Two glutamates one turn apart on a helix, with a tyrosine close by, give this binding site its character: acidic on one side, aromatic and greasy on the other. The target is the FAD assembly factor SdhE from Sulfuricella, a member of a family that helps attach the flavin cofactor to succinate dehydrogenase. The binder is a nanobody, a single antibody domain that reaches its target mainly through three loops, CDR1, CDR2 and CDR3. Every structure below, and every gain, loss or absence of change, is a computational estimate and not a measurement.

Target sequence: MISEEENSVGDLTPCPSPLTHHSRIRWDCRRGMLELDIVLARFMEQNFERLTQQEVEAFKELLAYSDPDLWGLLQSTDTGVDDNVRKVLLLLRQY

Starting nanobody: QVQLQESGGGLVQPGGSLRLSCAASGTPYPLLAAGWYRQAPGKERELVASIRGGGSLEYAESVEGRFTISRDNVKNTLYLQMNSLKPEDTAMYYCRDRLFSSWGQGTQVTVSS

A model of the two together, with the target as the first chain:
């Protein structure tokens, strides 16, 4: 499946294969560590659509970390962490 | 608490090269999303080059083709290789970590004959 939007034509010509706007993010949420997969799936279902753009960018940067580093960030205190990153981490920790 | 220390600045003639380093300490996490900024006297701090967590690179148009950002995860150090330096590149150069929104103290680069 293509993760980028296809070229759009005018309003009267519907695109035959609509693309998911956030498919790269959903791909990066599949980690292979069960604990992270559960946390990220819940976050995508319950929180992602209400994020500001700055919070989405913070989330994308967090997804670039390895599984051990991301898990460690979720388990640690947020001393000195960027405000947008801190907000996303707090949402990820909700159960 | 994360601390960033820039080094490698100095006085160089036009056309010369410098390599800046930014060493991170006080954190178990690597500098994945980080960048270099510069500020000339009387001007606002501007982005020079950055690397995102996914590895994509961004350069200011004025330095593209001359500067190269890189990182060494073993040393937890960000680098800026600056080639073909011009007097317009004279500025204080700062390193920034986006996870902690931390800035270093800066290293001065002066390009003059």

Residues are numbered sequentially along each chain as shown. The glutamates are Glu57 and Glu61 of the target, and the tyrosine is its Tyr65. Around them lie the target's Lys60, Leu62 and Ala64, then Asp69, Gly72 and Leu73 on another helical stretch, and a loop running from Ser76 through Gly80, Val81 and Asp82 towards Val85. In the starting model, CDR1 of the binder covers Tyr65 and Leu73, CDR2 faces the glutamates, and CDR3 reaches Leu73 and the Asp82 loop. Each candidate below is built on the best design so far, called the template, and is compared with it. The starting nanobody is the first template.

The first candidate carries Pro30Asp, in CDR1. Pro30 of the binder lies against the target's Tyr65 and hydrogen-bonds to it through its own backbone. The substitution is predicted to hurt binding badly. The model offers no dependable placement for Asp30, so its new contacts cannot be described. A likely reason is that a charged side chain replaces a compact nonpolar one beside an aromatic ring. The template is unchanged.

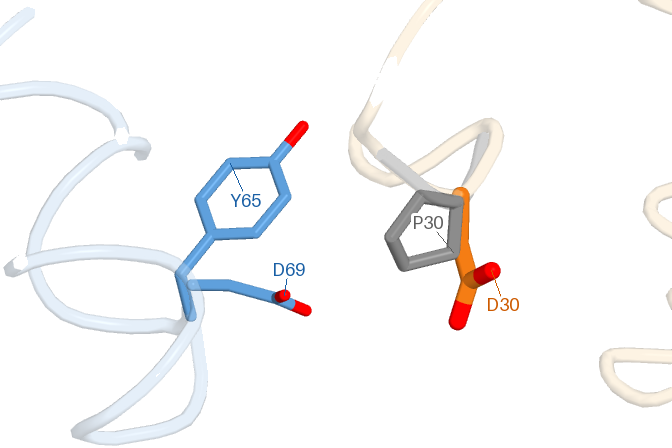
Pro30Asp laid onto the earlier design's pose, with the old side chain in gray, the new one in orange, and the target's Tyr65 and Asp69 in blue. Throughout, dashed lines are the polar contacts of just the one model drawn; a bond that most other predictions lack is treated as absent in the text.

The next candidate is Ala33Arg. Ala33, also in CDR1, is a small side chain resting against Glu61 of the target. The substitution is predicted to destabilize the complex with the target, by a large margin. Arg33 has no reliable modelled position. Its positive charge might have been expected to suit Glu61, so the loss probably reflects the bulk of arginine where only a methyl group stood. The starting nanobody remains the template.

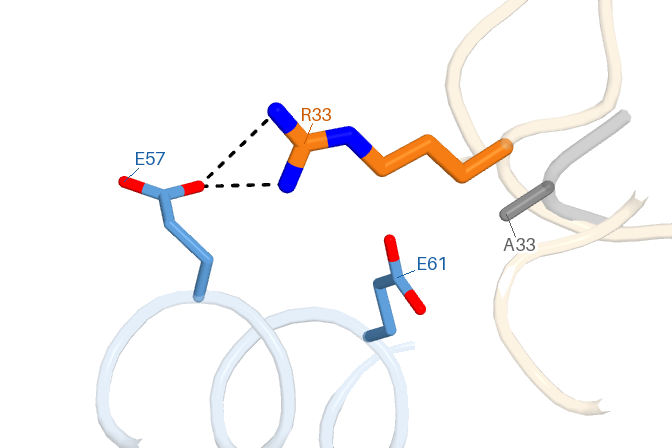
Ala33Arg, shown with the target's Glu57 and Glu61.

Tyr29Ile comes next. Tyr29 of the binder lies against the target's Asp69 and Leu73, and its side chain hydrogen-bonds to the backbone of Gly72 and Leu73. With Ile29, predicted binding comes out weaker than for the template. Ile29 touches Tyr65 and Leu73 but forms no hydrogen bond of its own. Elsewhere, Ser101 of the binder gains hydrogen bonds to the backbone of Gly80, while Arg52 loses its salt bridge with Glu57. Isoleucine keeps the greasy contact but has no polar group, which probably accounts for part of the loss. The template stays as it was.

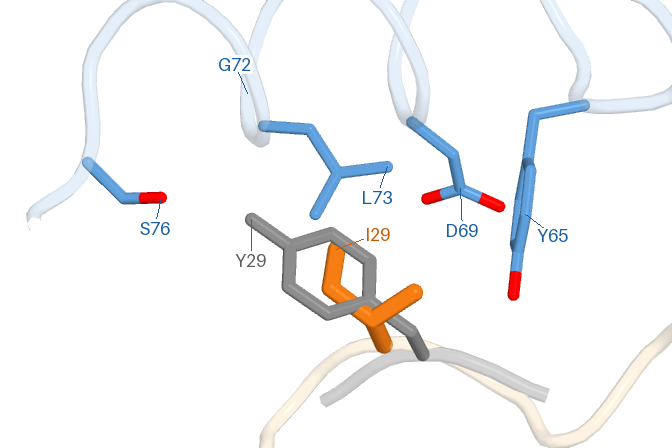
Tyr29Ile, shown with the target's Tyr65, Asp69, Gly72, Leu73 and Ser76.

Three substitutions are then made together: Pro30Ser, Leu32Ile and Arg98Thr. Pro30 has the Tyr65 contacts already described. Leu32, in CDR1, sits against the target's Ala64 and Tyr65, and Arg98, in CDR3, only grazes Asp82 and Val85. The triple variant is predicted to bind the target more loosely. None of the three new side chains is placed with confidence. The group removes a nonpolar ring and a positive charge from a partly acidic site, either of which could matter, but the result cannot be assigned to any one change. The template does not move.

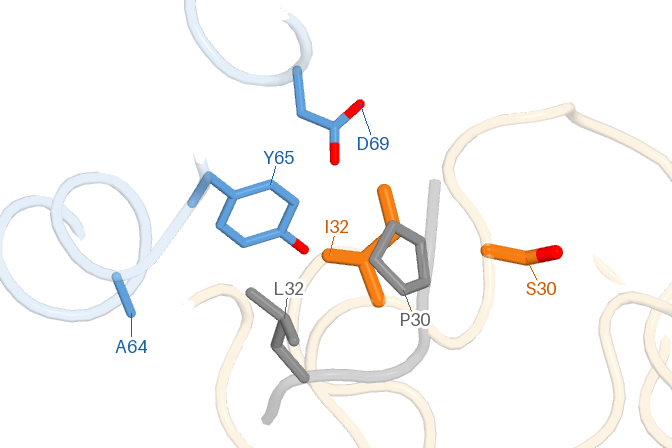
Leu32Ile and Pro30Ser, shown with the target's Ala64, Tyr65 and Asp69.

Another triple variant combines Tyr29His, Gly54Val and Leu99Asp. Tyr29 holds the Gly72 and Leu73 backbone. Gly54, in CDR2, makes only a glancing contact with the target's Ala64. Leu99, in CDR3, lies against Tyr65, Leu73 and Val85 and shares a backbone-to-backbone hydrogen bond with Asp82. The variant's predicted binding falls far short of the template's. The altered residues have no trustworthy pose. Placing an aspartate among nonpolar neighbors and near the target's Asp82 is a plausible contributor, though the three changes are not separated. The starting nanobody is kept.

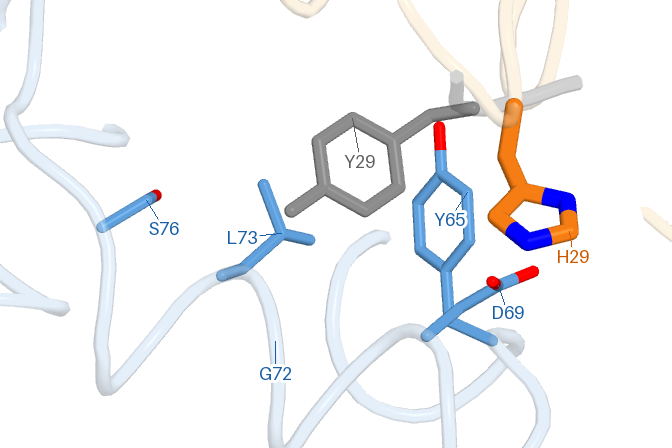
Tyr29His laid onto the earlier design's pose, shown with the target's Tyr65, Asp69, Gly72, Leu73 and Ser76.

Pro30Tyr, Leu32Asp and Arg52Tyr form the next candidate. Pro30 and Leu32 both cover Tyr65 of the target, and Arg52, in CDR2, forms salt bridges with Glu57 and Glu61. Predicted affinity for the target decreases greatly relative to the template. The model does not settle on positions for the new side chains. The set brings a negative charge into a nonpolar contact and removes a positive charge facing two glutamates, so an electrostatic penalty is likely, but its source within the group is unknown. Nothing is carried forward.

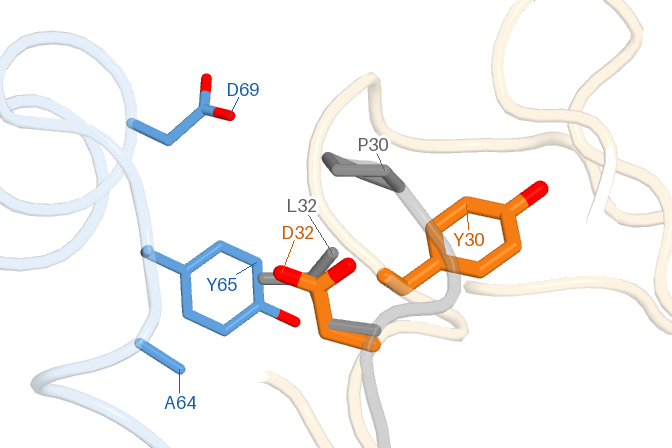
Leu32Asp and Pro30Tyr laid onto the earlier design's pose, shown with the target's Ala64, Tyr65 and Asp69.

The following candidate joins Tyr29Met, Arg52Leu and Arg98Leu. In the template, Tyr29 bonds to the Gly72 and Leu73 backbone, Arg52 pairs with Glu57 and Glu61, and Arg98 skims Asp82 and Val85. Taken together, these substitutions seem to hurt predicted binding. No firm contacts can be read for the replacements. All three exchange a polar or charged side chain for a nonpolar one, which probably suits the acidic side of the site poorly, though no single change can be blamed. The template is retained.

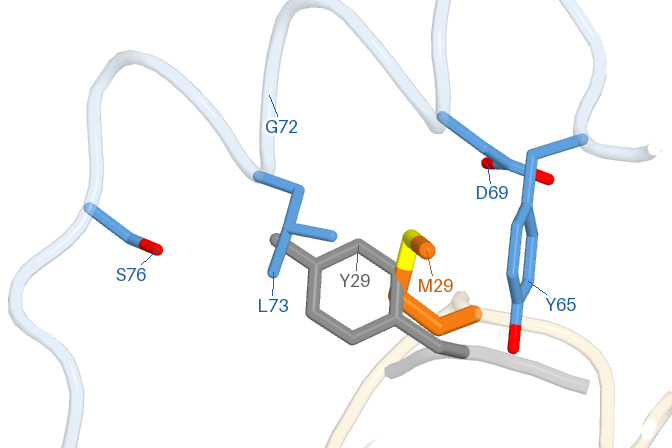
Tyr29Met, shown with the target's Tyr65, Asp69, Gly72, Leu73 and Ser76.

Gly53His is tested alone. Gly53, in CDR2, has no side chain, and its backbone hydrogen-bonds to the target's Glu61. The substitution is predicted to leave the stability of the complex about unchanged. His53 now lies against Lys60 and Glu61 and hydrogen-bonds to Glu61. Arg96 and Arg98 of the binder gain salt bridges with Asp82 and Glu61 respectively, while Arg52 loses Glu57, and Phe100 and Ser101 lose their contacts with Gly80 and Asp82. These gains and losses plausibly offset one another. With no clear advantage, the histidine is not adopted.

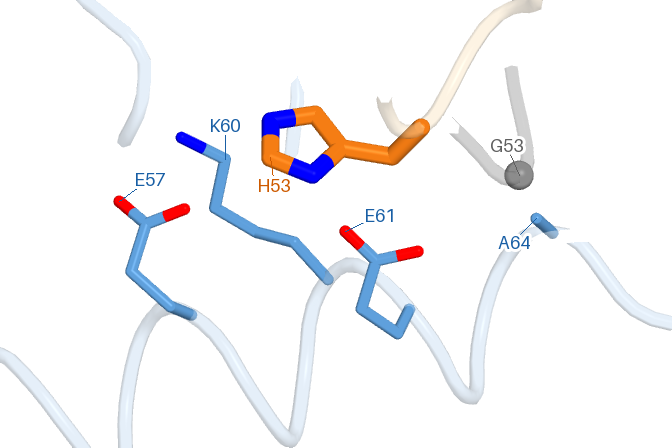
Gly53His, shown with the target's Glu57, Lys60, Glu61 and Ala64.

Gly54Trp addresses the neighboring position. Gly54 makes only its slight contact with Ala64 of the target. With Trp54, predicted binding comes out stronger than for the template. The new side chain lies across Lys60 and Glu61 of the target. A broad aromatic surface in place of a bare glycine probably adds contact area at the edge of the helix. Gly54Trp is carried forward, and the starting nanobody with Trp54 becomes the template.

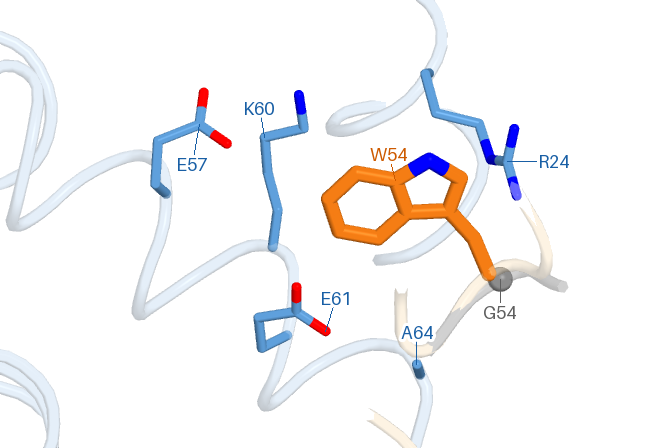
Gly54Trp, shown with the target's Arg24, Glu57, Lys60, Glu61 and Ala64.

Leu31Ile follows, in CDR1. Leu31 has no lasting contact with the target. The variant is predicted to bind the target more tightly than the template. Ile31 brushes Tyr65, while Leu99 of the binder gives up its own contact with that tyrosine. This small exchange does not explain the improvement. Leu31Ile is nevertheless carried forward, and the template now holds Ile31 and Trp54.

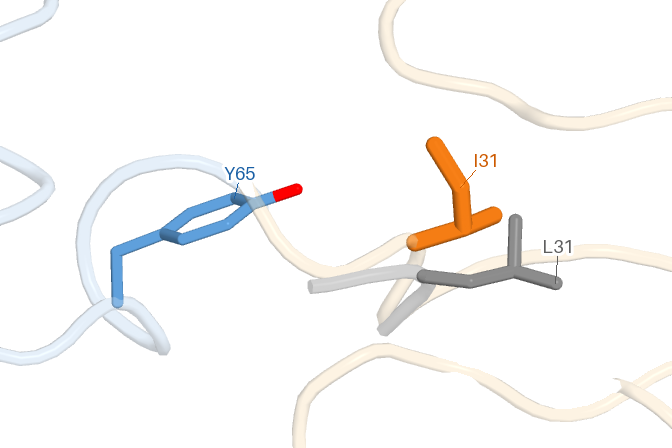
Leu31Ile, shown with the target's Tyr65.

The next candidate combines Ala33Gly, Arg98Lys and Ser101Gly. In the current template, Ala33 rests on Glu61 of the target. Arg98 also lies against Glu61 and forms a salt bridge with it, and Ser101, in CDR3, touches and hydrogen-bonds to Asp82. The variant's predicted binding outperforms that of the template. Gly33 and Gly101 keep only marginal contact with Glu61 and Asp82, and Lys98 still lies against Glu61 but without the salt bridge. Phe100 gains a backbone-to-backbone hydrogen bond with Asp82. Since most direct contacts shrink, they do not account for the gain, and the three changes cannot be ranked. All three are carried forward, giving a template with Ile31, Gly33, Trp54, Lys98 and Gly101.

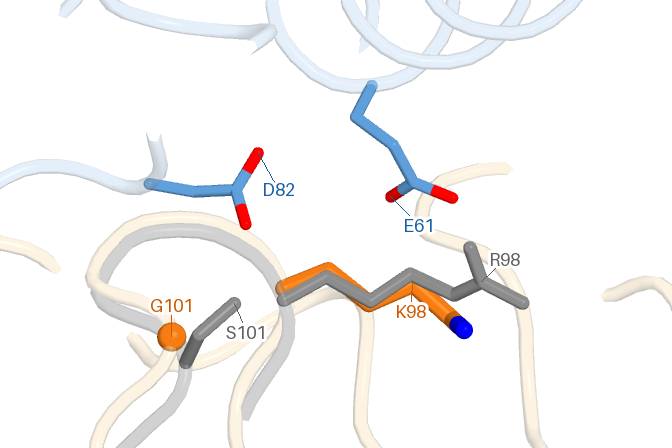
Arg98Lys and Ser101Gly, shown with the target's Glu61 and Asp82.

Arg52Asn is then tried. Arg52 forms salt bridges with Glu57 and Glu61 of the target. Predicted affinity is roughly maintained relative to the template. Asn52 only grazes Glu61, so both salt bridges are gone. Trp54 moves off Lys60 and Glu61 to sit against the target's Asp28 and Leu63, and its side chain hydrogen-bonds to the backbone of Lys60. The new tryptophan contacts may compensate for the lost charge pairs. The template keeps Arg52.

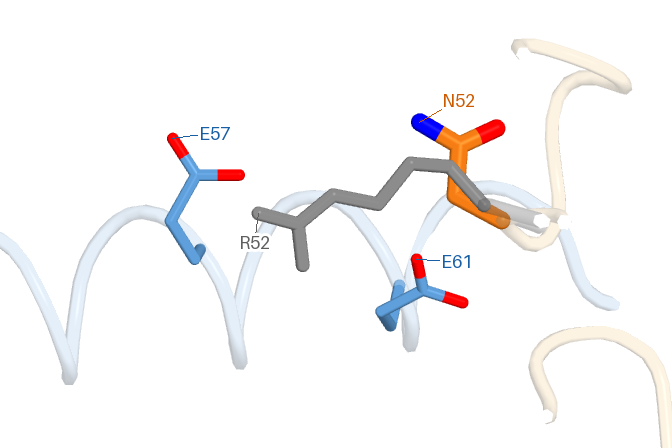
Arg52Asn, shown with the target's Glu57 and Glu61.

Leu32Phe returns to CDR1. Leu32 lies against the target's Ala64 and Tyr65. By prediction, the substitution seems not to matter much for binding. Phe32 touches the same two residues, while Arg52 loses its salt bridge with Glu61 and Leu99 its contact with Leu73. Both side chains are nonpolar, which probably explains why one can stand in for the other here. Leu32 stays in the template.

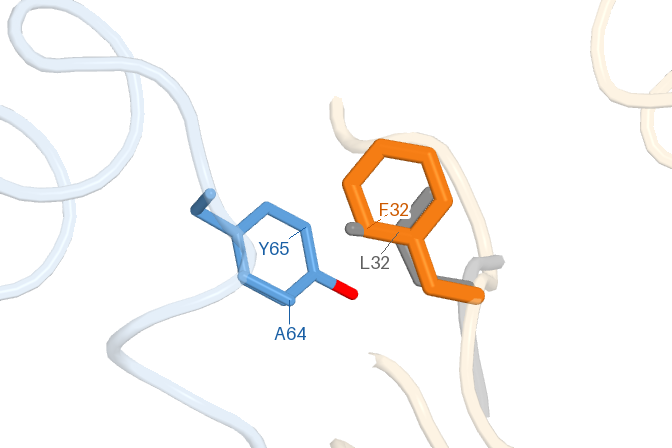
Leu32Phe, shown with the target's Ala64 and Tyr65.

Gly33Lys places a long basic side chain where Gly33 barely meets Glu61 of the target. The substitution is predicted to destabilize the complex strongly. Lys33 does form a salt bridge with Glu61, but the whole pose shifts. Lys98 leaves Glu61, and Leu99 gives up Leu73 and its backbone hydrogen bond with Asp82, touching Glu61 and Val85 instead. The added bulk probably costs more through this displacement than the new charge pair returns. Gly33 is kept.

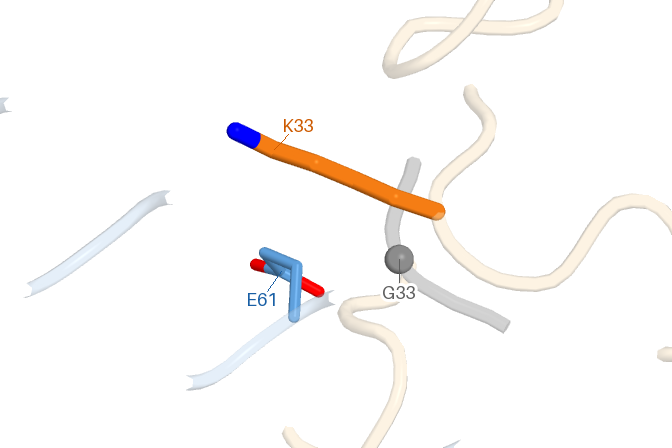
Gly33Lys, shown with the target's Glu61.

Leu99Phe enlarges a CDR3 side chain. Leu99 sits against the target's Tyr65 and Leu73 and shares a backbone hydrogen bond with Asp82. With Phe99, predicted binding comes out far weaker than for the template. Yet Phe99 touches more of the target, reaching Leu62, Tyr65, Leu73, Val81 and Val85, and the hydrogen bond with Asp82 remains. Only the contact between Lys98 and Glu61 is lost. The listed contacts therefore do not explain the drop; strain from fitting a larger ring is possible but not shown. Leu99 stays.

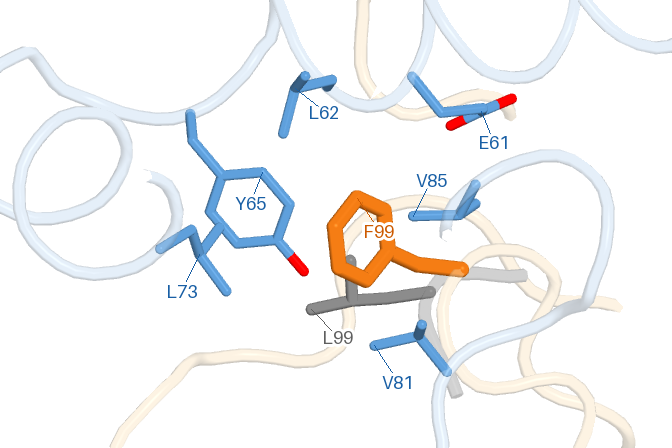
Leu99Phe, shown with the target's Glu61, Leu62, Tyr65, Leu73, Val81 and Val85.

Ile31Tyr alters a residue that merely brushes the target's Tyr65. The variant is predicted to bind the target much more loosely. Tyr31 has no steady contact with the target, although Leu99 gains Val85 and Phe100 gains Gly80. Nothing in these contacts accounts for so large a loss. Ile31 remains in the template.

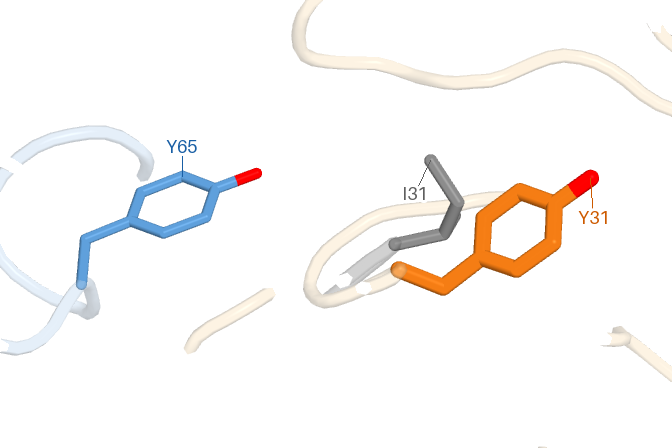
Ile31Tyr, shown with the target's Tyr65.

Gly53Leu revisits CDR2, where the backbone of Gly53 hydrogen-bonds to Glu61 of the target. The variant's predicted binding greatly underperforms the template's. Leu53 lies against Lys60 and Glu61, but the pose shifts. Arg52 loses both salt bridges, and Trp54 leaves Glu61 for the target's Arg24 and Asp28. The backbone of Gly33 picks up a hydrogen bond to Glu61. A nonpolar side chain that cannot pair with the charged residues around it is a probable part of the problem. Gly53 is retained.

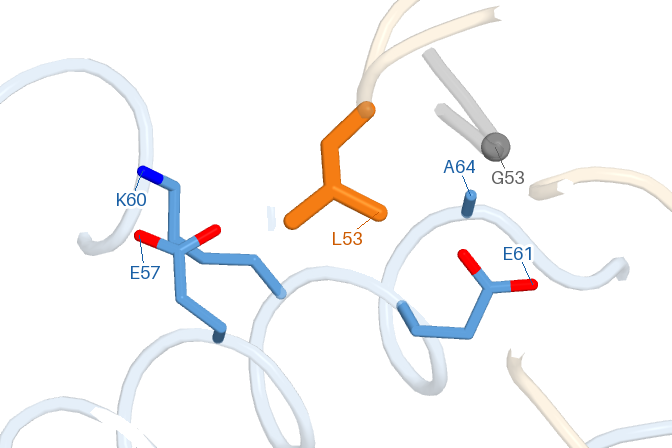
Gly53Leu, shown with the target's Glu57, Lys60, Glu61 and Ala64.

A further triple variant unites Tyr29Leu, Gly53Leu and Leu99Arg. Tyr29 lies against Asp69 and Leu73 of the target and hydrogen-bonds to the backbone of Leu73, Gly53 bonds to Glu61 through its backbone, and Leu99 covers Tyr65 and Leu73. Predicted affinity decreases sharply relative to the template. No new side chain has a dependable position. Gly53Leu alone is already predicted to be very harmful, so it may carry much of the loss; what the other two add cannot be told. The template is unaltered.

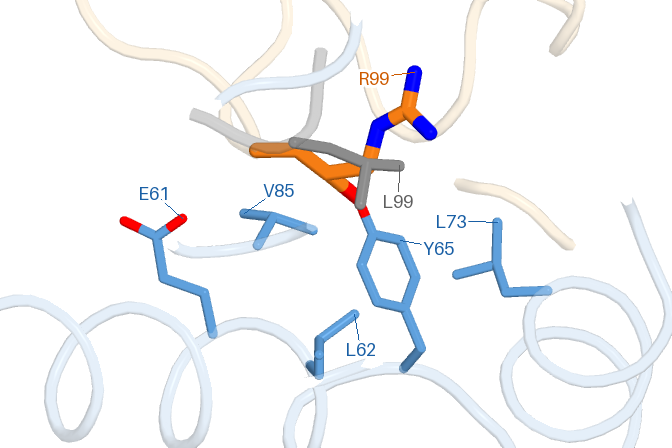
Leu99Arg, shown with the target's Glu61, Leu62, Tyr65, Leu73 and Val85.

Pro30Ser, Gly33Ala and Gly53Glu are also tested together. Pro30 lies against Tyr65 of the target and bonds to it through its backbone, Gly33 grazes Glu61, and Gly53 holds Glu61 by a backbone hydrogen bond. The combination is predicted to hurt binding. Ser30 keeps the backbone bond but loses the nonpolar contact, and Ala33 still only grazes Glu61. Glu53 touches Lys60, Glu61 and Ala64 but sits close to two like charges, Glu57 and Glu61. The pose shifts, and Arg52 loses its salt bridge with Glu61. Repulsion between glutamates is a likely contributor, although the three changes are not resolved. None is adopted.

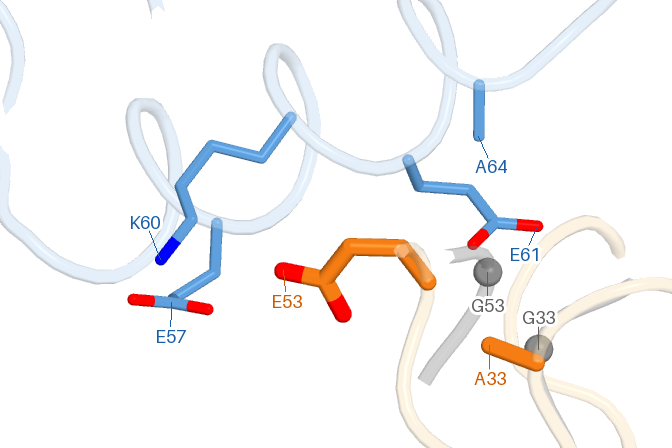
Gly53Glu and Gly33Ala, shown with the target's Glu57, Lys60, Glu61 and Ala64.

The best design overall is therefore the template with Leu31Ile, Ala33Gly, Gly54Trp, Arg98Lys and Ser101Gly, predicted to bind far better than the starting nanobody.

Final nanobody: QVQLQESGGGLVQPGGSLRLSCAASGTPYPILGAGWYRQAPGKERELVASIRGWGSLEYAESVEGRFTISRDNVKNTLYLQMNSLKPEDTAMYYCRDKLFGSWGQGTQVTVSS

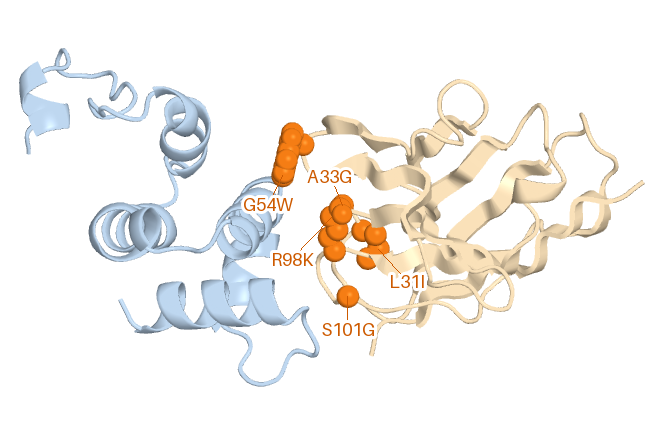
The whole final complex, with the target in pale blue, the binder in pale orange, and the side chains that differ from the start as orange spheres.

Taken together, the predictions favor a binder that meets this target with a nonpolar CDR1 and CDR3 surface and a CDR2 suited to its glutamates. At position 29, they favor tyrosine, which combines an aromatic ring with a hydrogen bond to the target's backbone near Leu73. Isoleucine alone is worse, and histidine, methionine and leucine appear only in losing groups. Proline at 30 suits Tyr65; aspartate there is strongly disfavored, while serine and tyrosine are untested alone. Position 32 wants a nonpolar side chain, with leucine and phenylalanine about equal.

Position 33 should stay small. Arginine and lysine are both predicted to be very costly, even though the target's Glu61 is nearby. At 31, isoleucine is favored over leucine and tyrosine is strongly disfavored, for reasons the contacts leave open.

In CDR2, tryptophan at 54 is the clearest single gain, covering Lys60 and Glu61. Glycine at 53 is the safe choice: histidine was neutral before Trp54 was present, leucine is very harmful, and glutamate belongs to a losing group. Arginine at 52 pairs with both glutamates, but asparagine does about as well in the final setting, so those salt bridges do not appear indispensable.

In CDR3, leucine at 99 should be kept, since even phenylalanine, with its wider contacts, is predicted to be much worse. Phe100 meets Val81 and Asp82 in the final model but was never varied. Lysine at 98 and glycine at 101 arrived together with Gly33, so their separate value is unknown. The main things to avoid are bulk at 33, a greasy side chain at 53, and added negative charge facing Glu57 and Glu61, this last with less certainty. A new contact, even a salt bridge, is no guarantee of a gain if it displaces the rest of the interface.